Reading a nanobody interface through its side chains

The starting design is a 119-residue nanobody set against a mostly helical face of its target, a BFD-like [2Fe-2S] binding domain-containing protein from Gammaproteobacteria. Nothing here is measured: all structures and binding outcomes are predictions.

Target sequence: MKPDCHTAMIQLIQQARDAFPFGVPEAELCGGKCIGCPKKLLELVDTELCDWETRLEHGEVPKLGDISRLGKLCRNVHRGLKRNGVV

Starting nanobody: QLQLVESGGGLVQPGGSLRLSCEASGFSIRIHNMYWYRQAPGKQRELVAFIKYDGSTNYADSVKGRFTISRDNAKNTVYLQMNSLRPEDTAIYYCAKIYNGFGGRREYWGKGTPVTVSS

Predicted complex (target, then binder):
């Protein structure tokens, strides 16, 4: 059985926090030539993750579309990080 | 303001039991991973156990089979049931919220609760 939307969003948030290299020092993220600057990409995804954590904390129930949009953001950020050699 | 408050520590004889509590405020433990660490005098702080957002648990080898981590989401509290206590379990026990975010590993710690296992 697939989890409900609340559980699915929590899982996605945690998977993203496990997968992204948030600990890489800022000096190593952008060494001059950046395609979709890795620092900005990591900051963008973390901001969205924090926003959803706050919304969940306040009782908001995510819709299926919310999960899809966050998932797409995570995939796009991952692709950008890969292009810059961060992942 | 995010806060973690541990309680339940004390003096106990070897073979005894204690139940530690960690009450969280400023966030919900339901959507986060929660950790128990301990630090004995002169040693580095070491992981004891953690409970993930999905309820799954993990234990250090030294406590496996003797300690049980659990949570009560309604009380926003994490527990550590410690059975068959040994003198080497003597330490200050800390509750923590730890996650990865922009800028690195983020850690929020309680002040700790002392546990002494001695005759």
């Amino acid at each position: 059985m697939k989890p409900d939307c609340h559980t699915a969003m929590i899982q996605l948030i945690q998977q993203a926090r496990d997968a992204f290299p948030f600990g890489v020092p800022e000096a190593e993220l952008c060494g001059g030539k950046c395609i979709g600057c890795p620092k900005k990409l990591l900051e963008l995804v973390d901001t969205e993750l924090c926003d959803w954590e706050t919304r969940l904390e306040h009782g908001e129930v995510p819709k299926l579309g919310d999960i899809s949009r966050l998932g797409k953001l995570c995939r796009n950020v991952h692709r950008g990080l890969k292009r810059n050699g961060v992942v | 303001q995010l806060q973690l408050v541990e309680s339940g520590g004390g003096l106990v004889q070897p073979g005894g039991s204690l139940r530690l509590s960690c009450e969280a405020s400023g966030f919900s433990i339901r959507i986060h991973n929660m950790y128990w660490y301990r630090q004995a005098p002169g040693k580095q702080r070491e992981l004891v156990a953690f409970i993930k957002y999905d309820g799954s648990t993990n234990y250090a080898d030294s406590v496996k089979g003797r300690f049980t981590i659990s949570r009560d989401n309604a009380k926003n509290t994490v527990y550590l049931q410690m059975n068959s206590l040994r003198p080497e379990d003597t330490a200050i026990y800390y509750c923590a919220k730890i996650y990865n975010g922009f800028g690195g590993r983020r850690e929020y710690w309680g002040k700790g609760t002392p546990v002494t296992v001695s005759s």

Numbering is sequential along each chain, not by an antibody scheme. All three binding loops reach the target. In CDR1, Arg30 hydrogen-bonds to target His6, while Ile31 rests against target Ile10 and Glu53. In CDR2, Tyr53 lies on target Ile10, Gln11 and Gln14. In CDR3, Tyr99 and Asn100 meet target Arg17, Phe102 covers target Lys39, Leu42, Glu43 and Asp46, and Gly103 and Gly104 pair with the backbone of target Phe22.

1. The swap Gly103→Thr in CDR3 has a strongly negative predicted effect. Glycine makes a main-chain hydrogen bond with target Phe22, whereas the mutant cannot be placed reliably on the target. Threonine's branched side chain may hinder the backbone shape this pairing needs. The starting design remains the baseline, the best design so far.

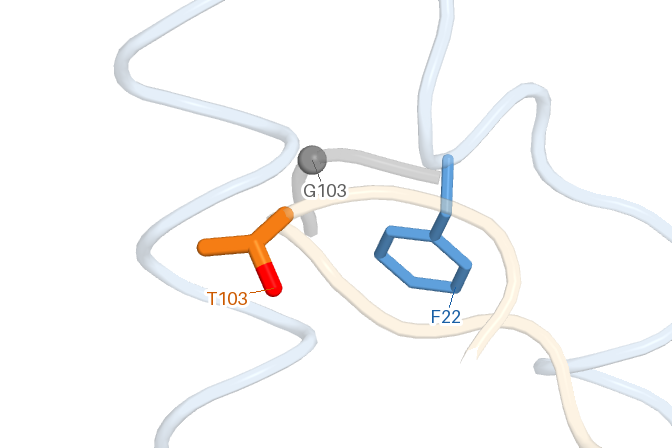
Gly103→Thr beside target Phe22, with the old side chain gray, the new one orange and target residues blue. Each close-up shows one of several predicted models, with close polar atoms joined by dashes; the text goes by what most predictions agree on, which may be fewer bonds.

2. Tyr99→Pro with Gly101→Asn, both in CDR3, comes out far behind in the prediction. Tyr99 leans on target Arg17, and Gly101 grazes target Arg17, Phe22 and Asp46; the mutant has no dependable pose. Adding proline and removing glycine both restrict the backbone, so either could distort the loop. Neither is kept.

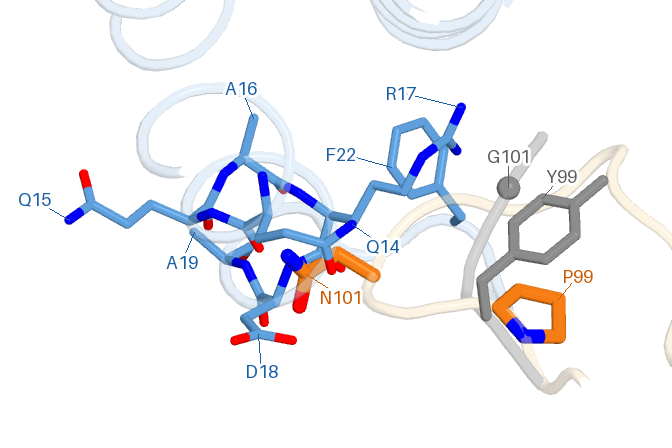
Tyr99→Pro and Gly101→Asn overlaid on the baseline pose, near target Gln14 through Ala19 and Phe22.

3. For Phe27→Asn in CDR1 with Phe102→Leu in CDR3, the predicted effect is positive. Residue 27 only brushes target Glu57 before and after. Leucine keeps target Leu42, Glu43 and Asp46 and adds Phe22, losing Lys39 and a backbone hydrogen bond to Asp46. Binder Asn33 gains a hydrogen bond to target Gln14, while binder Asn100 gains one to the backbone of target Phe20 and touches Phe22. The smaller leucine may let the loops settle better, though neither swap is isolated. Both enter the baseline.

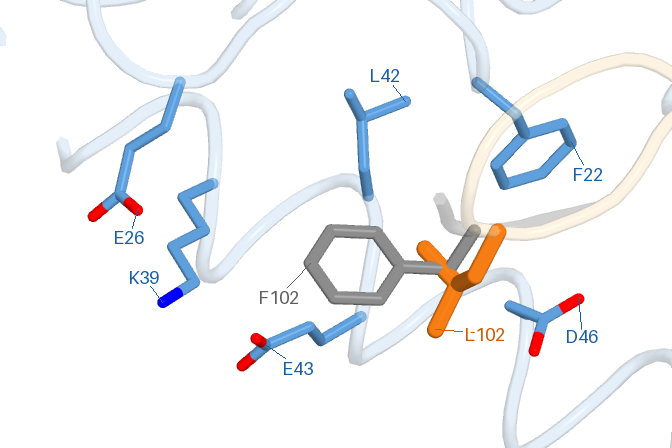
Phe102→Leu among target Phe22, Lys39, Leu42, Glu43 and Asp46.

4. Tyr53→Ala in CDR2 falls far behind in the prediction and is dropped. The baseline's ring covers target Ile10 and Gln14, and with only a methyl group left, no convincing complex emerges. The surface buried by the ring probably helps anchor the nanobody.

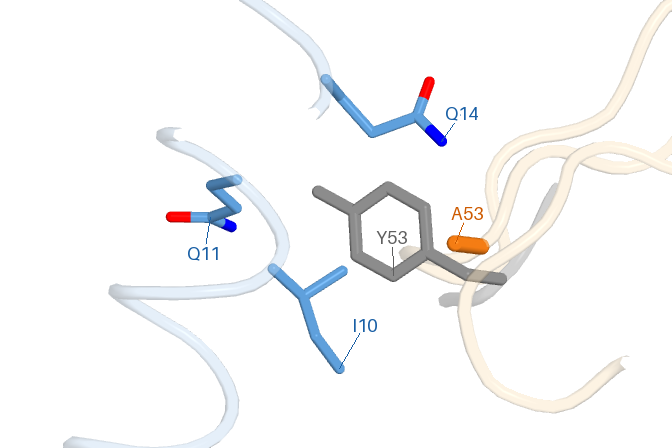
Tyr53→Ala facing target Ile10, Gln11 and Gln14.

5. Combining Tyr53→Asn with Asn100→Ser has a large negative predicted effect. Besides removing the ring from target Ile10 and Gln14, it shortens a CDR3 side chain that hydrogen-bonds to the target backbone at Arg17 and Phe20. Serine may be unable to span both, but the mutant's placement is uncertain and either swap could be responsible. The baseline stands.

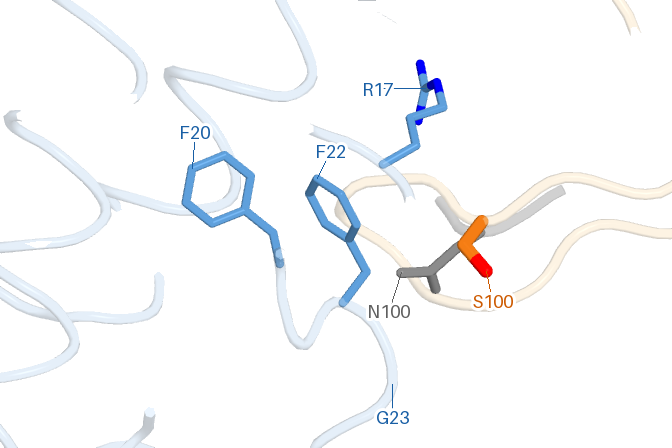
Asn100→Ser overlaid on the baseline pose, with target Arg17, Phe20, Phe22 and Gly23.

6. Ser28→Thr in CDR1 with Tyr53→Asn comes out far behind in the prediction. Ser28 sits against target Glu57 in the baseline, while the mutant has no trustworthy pose. Given the alanine result, losing the ring over target Ile10 and Gln14 seems the likelier cause, although threonine may contribute. Both are discarded.

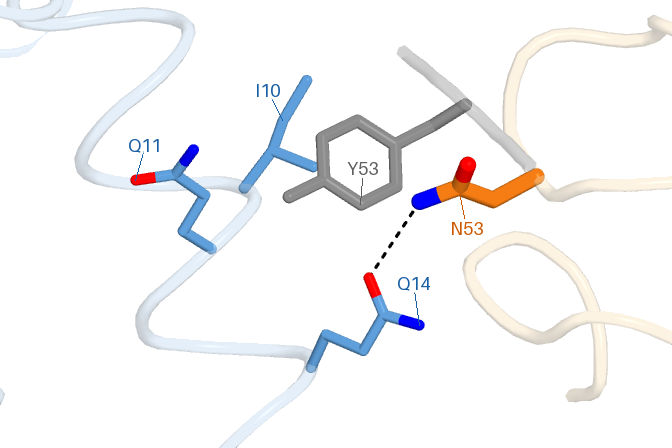
Tyr53→Asn next to target Ile10, Gln11 and Gln14.

7. Tyr53→Phe comes out ahead in the prediction. The ring retains target Ile10 and Gln14 and now also reaches Thr7 and Gln11. Only a hydroxyl is removed, which suggests that a plain aromatic ring fits this helix more snugly. Phe53 joins the baseline.

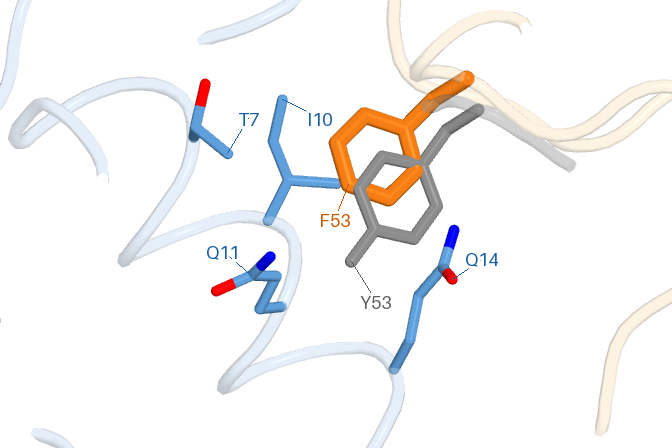
Tyr53→Phe against target Thr7, Ile10, Gln11 and Gln14.

8. With Phe53→Glu, the predicted effect is strongly negative. The ring's contacts with target Thr7, Ile10, Gln11 and Gln14 give way to an uncertain pose. Burying a carboxylate is costly, and these uncharged neighbours probably offer little compensation. Phenylalanine stays.

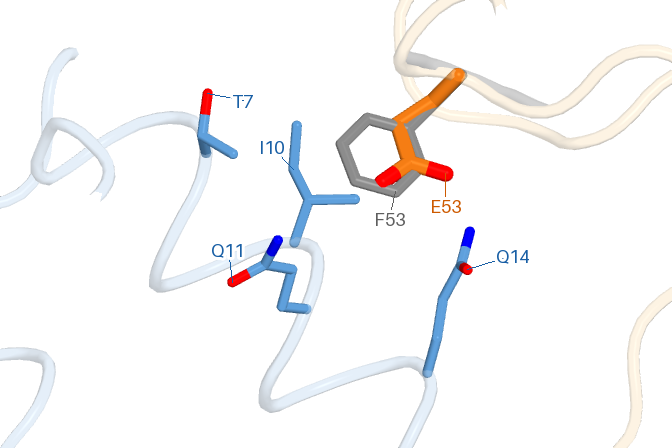
Phe53→Glu overlaid on the baseline pose, with target Thr7, Ile10, Gln11 and Gln14.

9. Asn27→Phe in CDR1 and Ser56→Asn in CDR2 put the mutant far behind in the prediction. In the current baseline, Asn27 hydrogen-bonds to target Glu57, which phenylalanine merely skims. Binder Phe53 also loses target Thr7, while binder position 56 has no lasting contact either way. The missing hydrogen bond may matter, but an indirect effect of Asn56 is possible. Neither swap is retained.

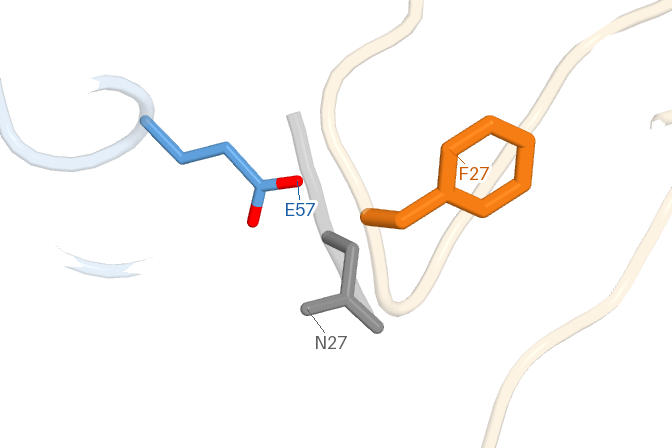
Asn27→Phe near target Glu57.

10. The pair Ile31→Arg and Leu102→Ile has a large negative predicted effect, leaving the baseline unchanged. Ile31 nestles among target Ile10, Glu53, Leu56 and Glu57, and Leu102 among target Phe22, Leu42, Glu43 and Asp46. The mutant finds no reliable seat. Arginine may be too long and polar despite the nearby acids, or isoleucine's earlier branching may disturb CDR3.

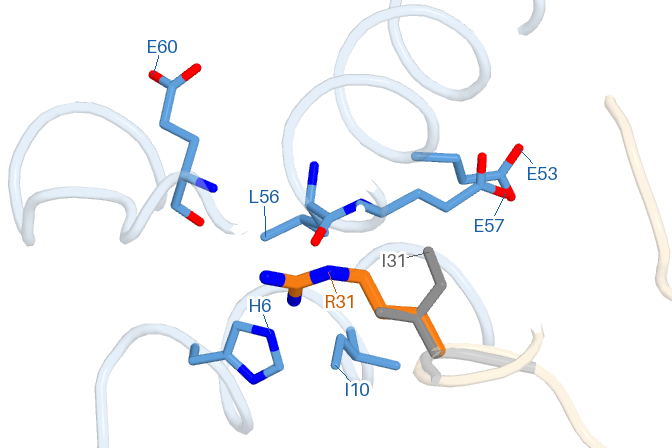
Ile31→Arg overlaid on the baseline pose, near target Ile10, Glu53, Leu56 and Glu57.

11. Leu102→Asn lands far behind in the prediction. Of leucine's four target partners, asparagine keeps only Asp46, adding a backbone hydrogen bond to it. Binder Gly103 also loses its bond to target Phe22. The two side chains are similar in size, so leucine's nonpolar surface is probably what counts, and it stays.

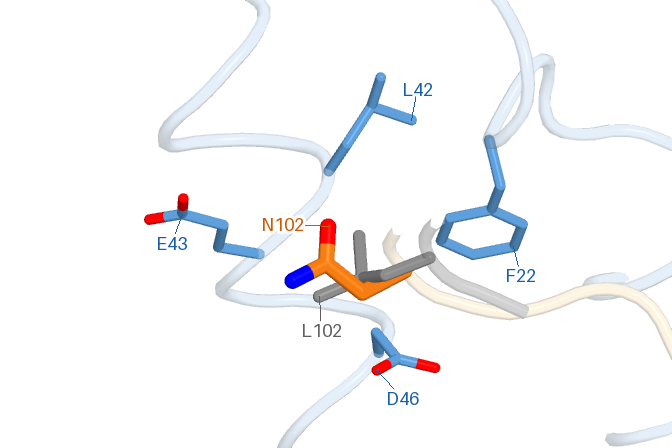
Leu102→Asn with target Phe22, Leu42, Glu43 and Asp46.

12. For Asn27→Phe with Tyr99→Arg, the predicted effect is negative. Arg99 forms a salt bridge with target Glu53, but it lies against target Arg17 as tyrosine does, bringing like charges together. The hydrogen bonds from binder Asn27 to target Glu57 and from binder Gly103 to target Phe22 disappear. These costs plausibly outweigh the salt bridge, and the baseline holds.

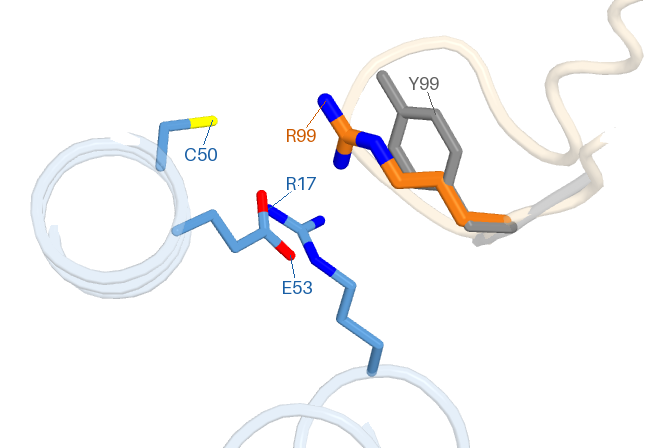
Tyr99→Arg among target Arg17, Cys50 and Glu53.

13. Phe53→Leu comes out far behind in the prediction and is set aside. Phenylalanine spans target Thr7, Ile10, Gln11 and Gln14, whereas leucine yields no well-defined complex. Being hydrophobic is apparently not enough here; the helix seems to prefer a broad, flat ring.

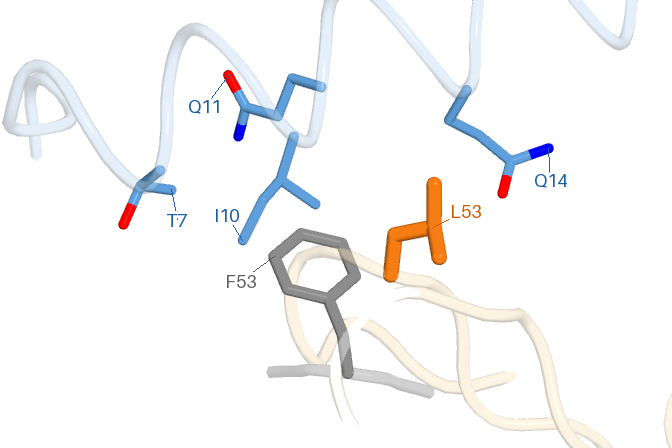
Phe53→Leu beside target Thr7, Ile10, Gln11 and Gln14.

14. Arg30→Ser in CDR1 with Arg106→His in CDR3 has a positive predicted effect. In the baseline, Arg30 hydrogen-bonds to the backbone of target Leu56 and touches Glu57. Serine makes no persistent contact, nor does either residue at 106. Binder Leu102 gains a backbone hydrogen bond to target Asp46, while binder Asn27 loses its bond to target Glu57. These contacts do not readily explain the gain. Both swaps are carried forward.

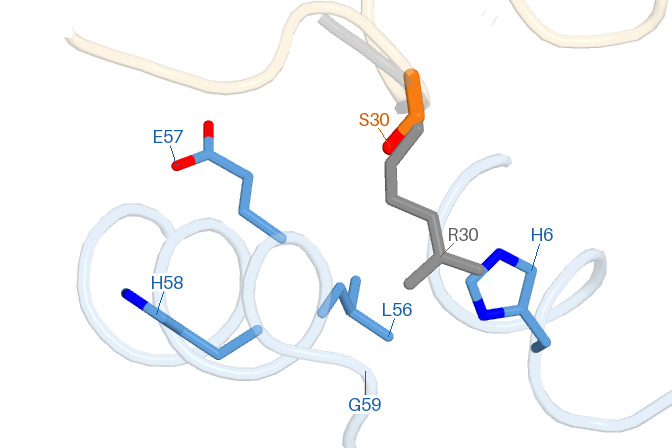
Arg30→Ser near target His6 and Leu56 through Gly59.

15. The predicted effect of Ile31→Met is strongly negative. Isoleucine fits against target Ile10, Glu53, Leu56 and Glu57, but the methionine mutant cannot be positioned with confidence. Both are nonpolar, so the compact, branched shape probably matters. Ile31 remains.

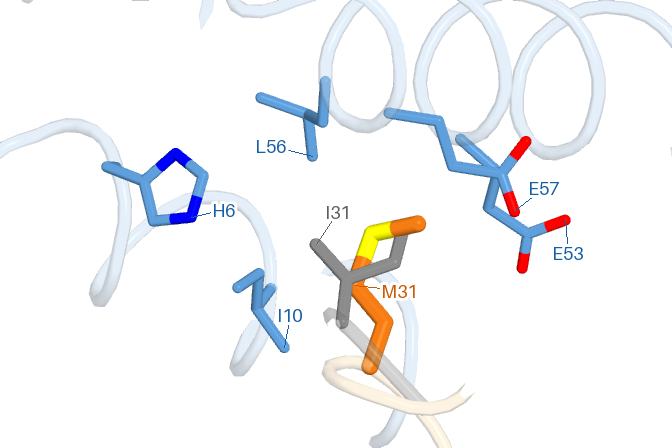
Ile31→Met among target His6, Ile10, Glu53, Leu56 and Glu57.

16. Gly101→Phe with Leu102→Arg comes out far behind in the prediction. Gly101 lightly meets target Arg17, Phe22 and Asp46, and Leu102 rests on target Leu42, Glu43 and Asp46; the mutant's pose is unresolved. A ring may crowd the loop, or arginine may spoil the nonpolar contact with target Leu42. Neither is adopted.

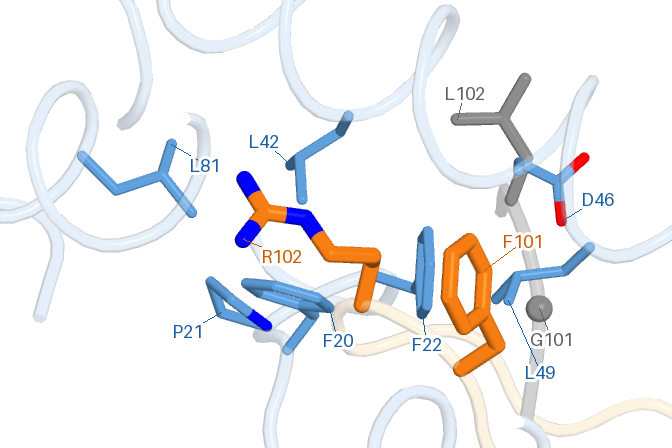
Gly101→Phe and Leu102→Arg overlaid on the baseline pose, near target Phe20, Phe22, Leu42 and Asp46.

The best design overall is mutant 14, which carries Phe27→Asn, Arg30→Ser, Tyr53→Phe, Phe102→Leu and Arg106→His. It comes out far ahead of the start in the prediction, with moderate confidence in its modelled interface.

Final sequence: QLQLVESGGGLVQPGGSLRLSCEASGNSISIHNMYWYRQAPGKQRELVAFIKFDGSTNYADSVKGRFTISRDNAKNTVYLQMNSLRPEDTAIYYCAKIYNGLGGRHEYWGKGTPVTVSS

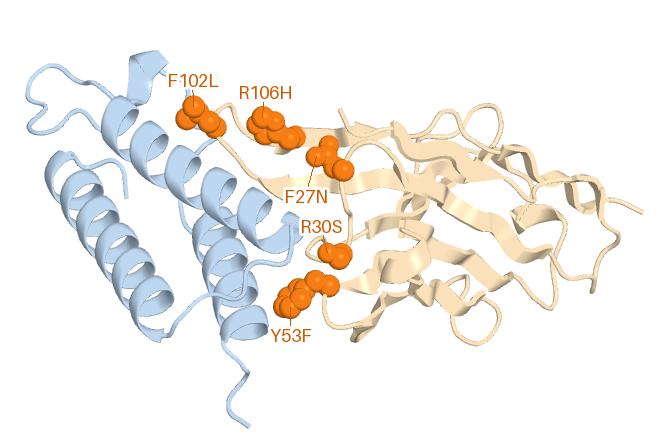
The whole final complex, with the target pale blue, the binder pale orange and side chains that differ from the start as orange spheres.

Against this target, the predictions favor three nonpolar anchors of particular shapes. Binder position 53 does best with phenylalanine over target Ile10, Gln11 and Gln14, with tyrosine next. Position 31 suits isoleucine against target Ile10 and Leu56, and position 102 suits leucine against target Leu42, Glu43 and Asp46.

Around these anchors, the favored design keeps Tyr99 on target Arg17, Asn100 bonded to the target backbone, glycine at 101, and Gly103 and Gly104 paired with target Phe22. Binder His32 and Asn33 add hydrogen bonds to target Glu57 and Gln14, respectively. Binder Asn27, Ser30 and His106 appear only through paired swaps, so their separate value is unknown. The predictions argue against removing the ring at 53, lengthening residue 31, making 102 polar, or stiffening and crowding CDR3. They also give no support to adding arginine simply because target acids lie nearby, although every such mutant carries a second swap.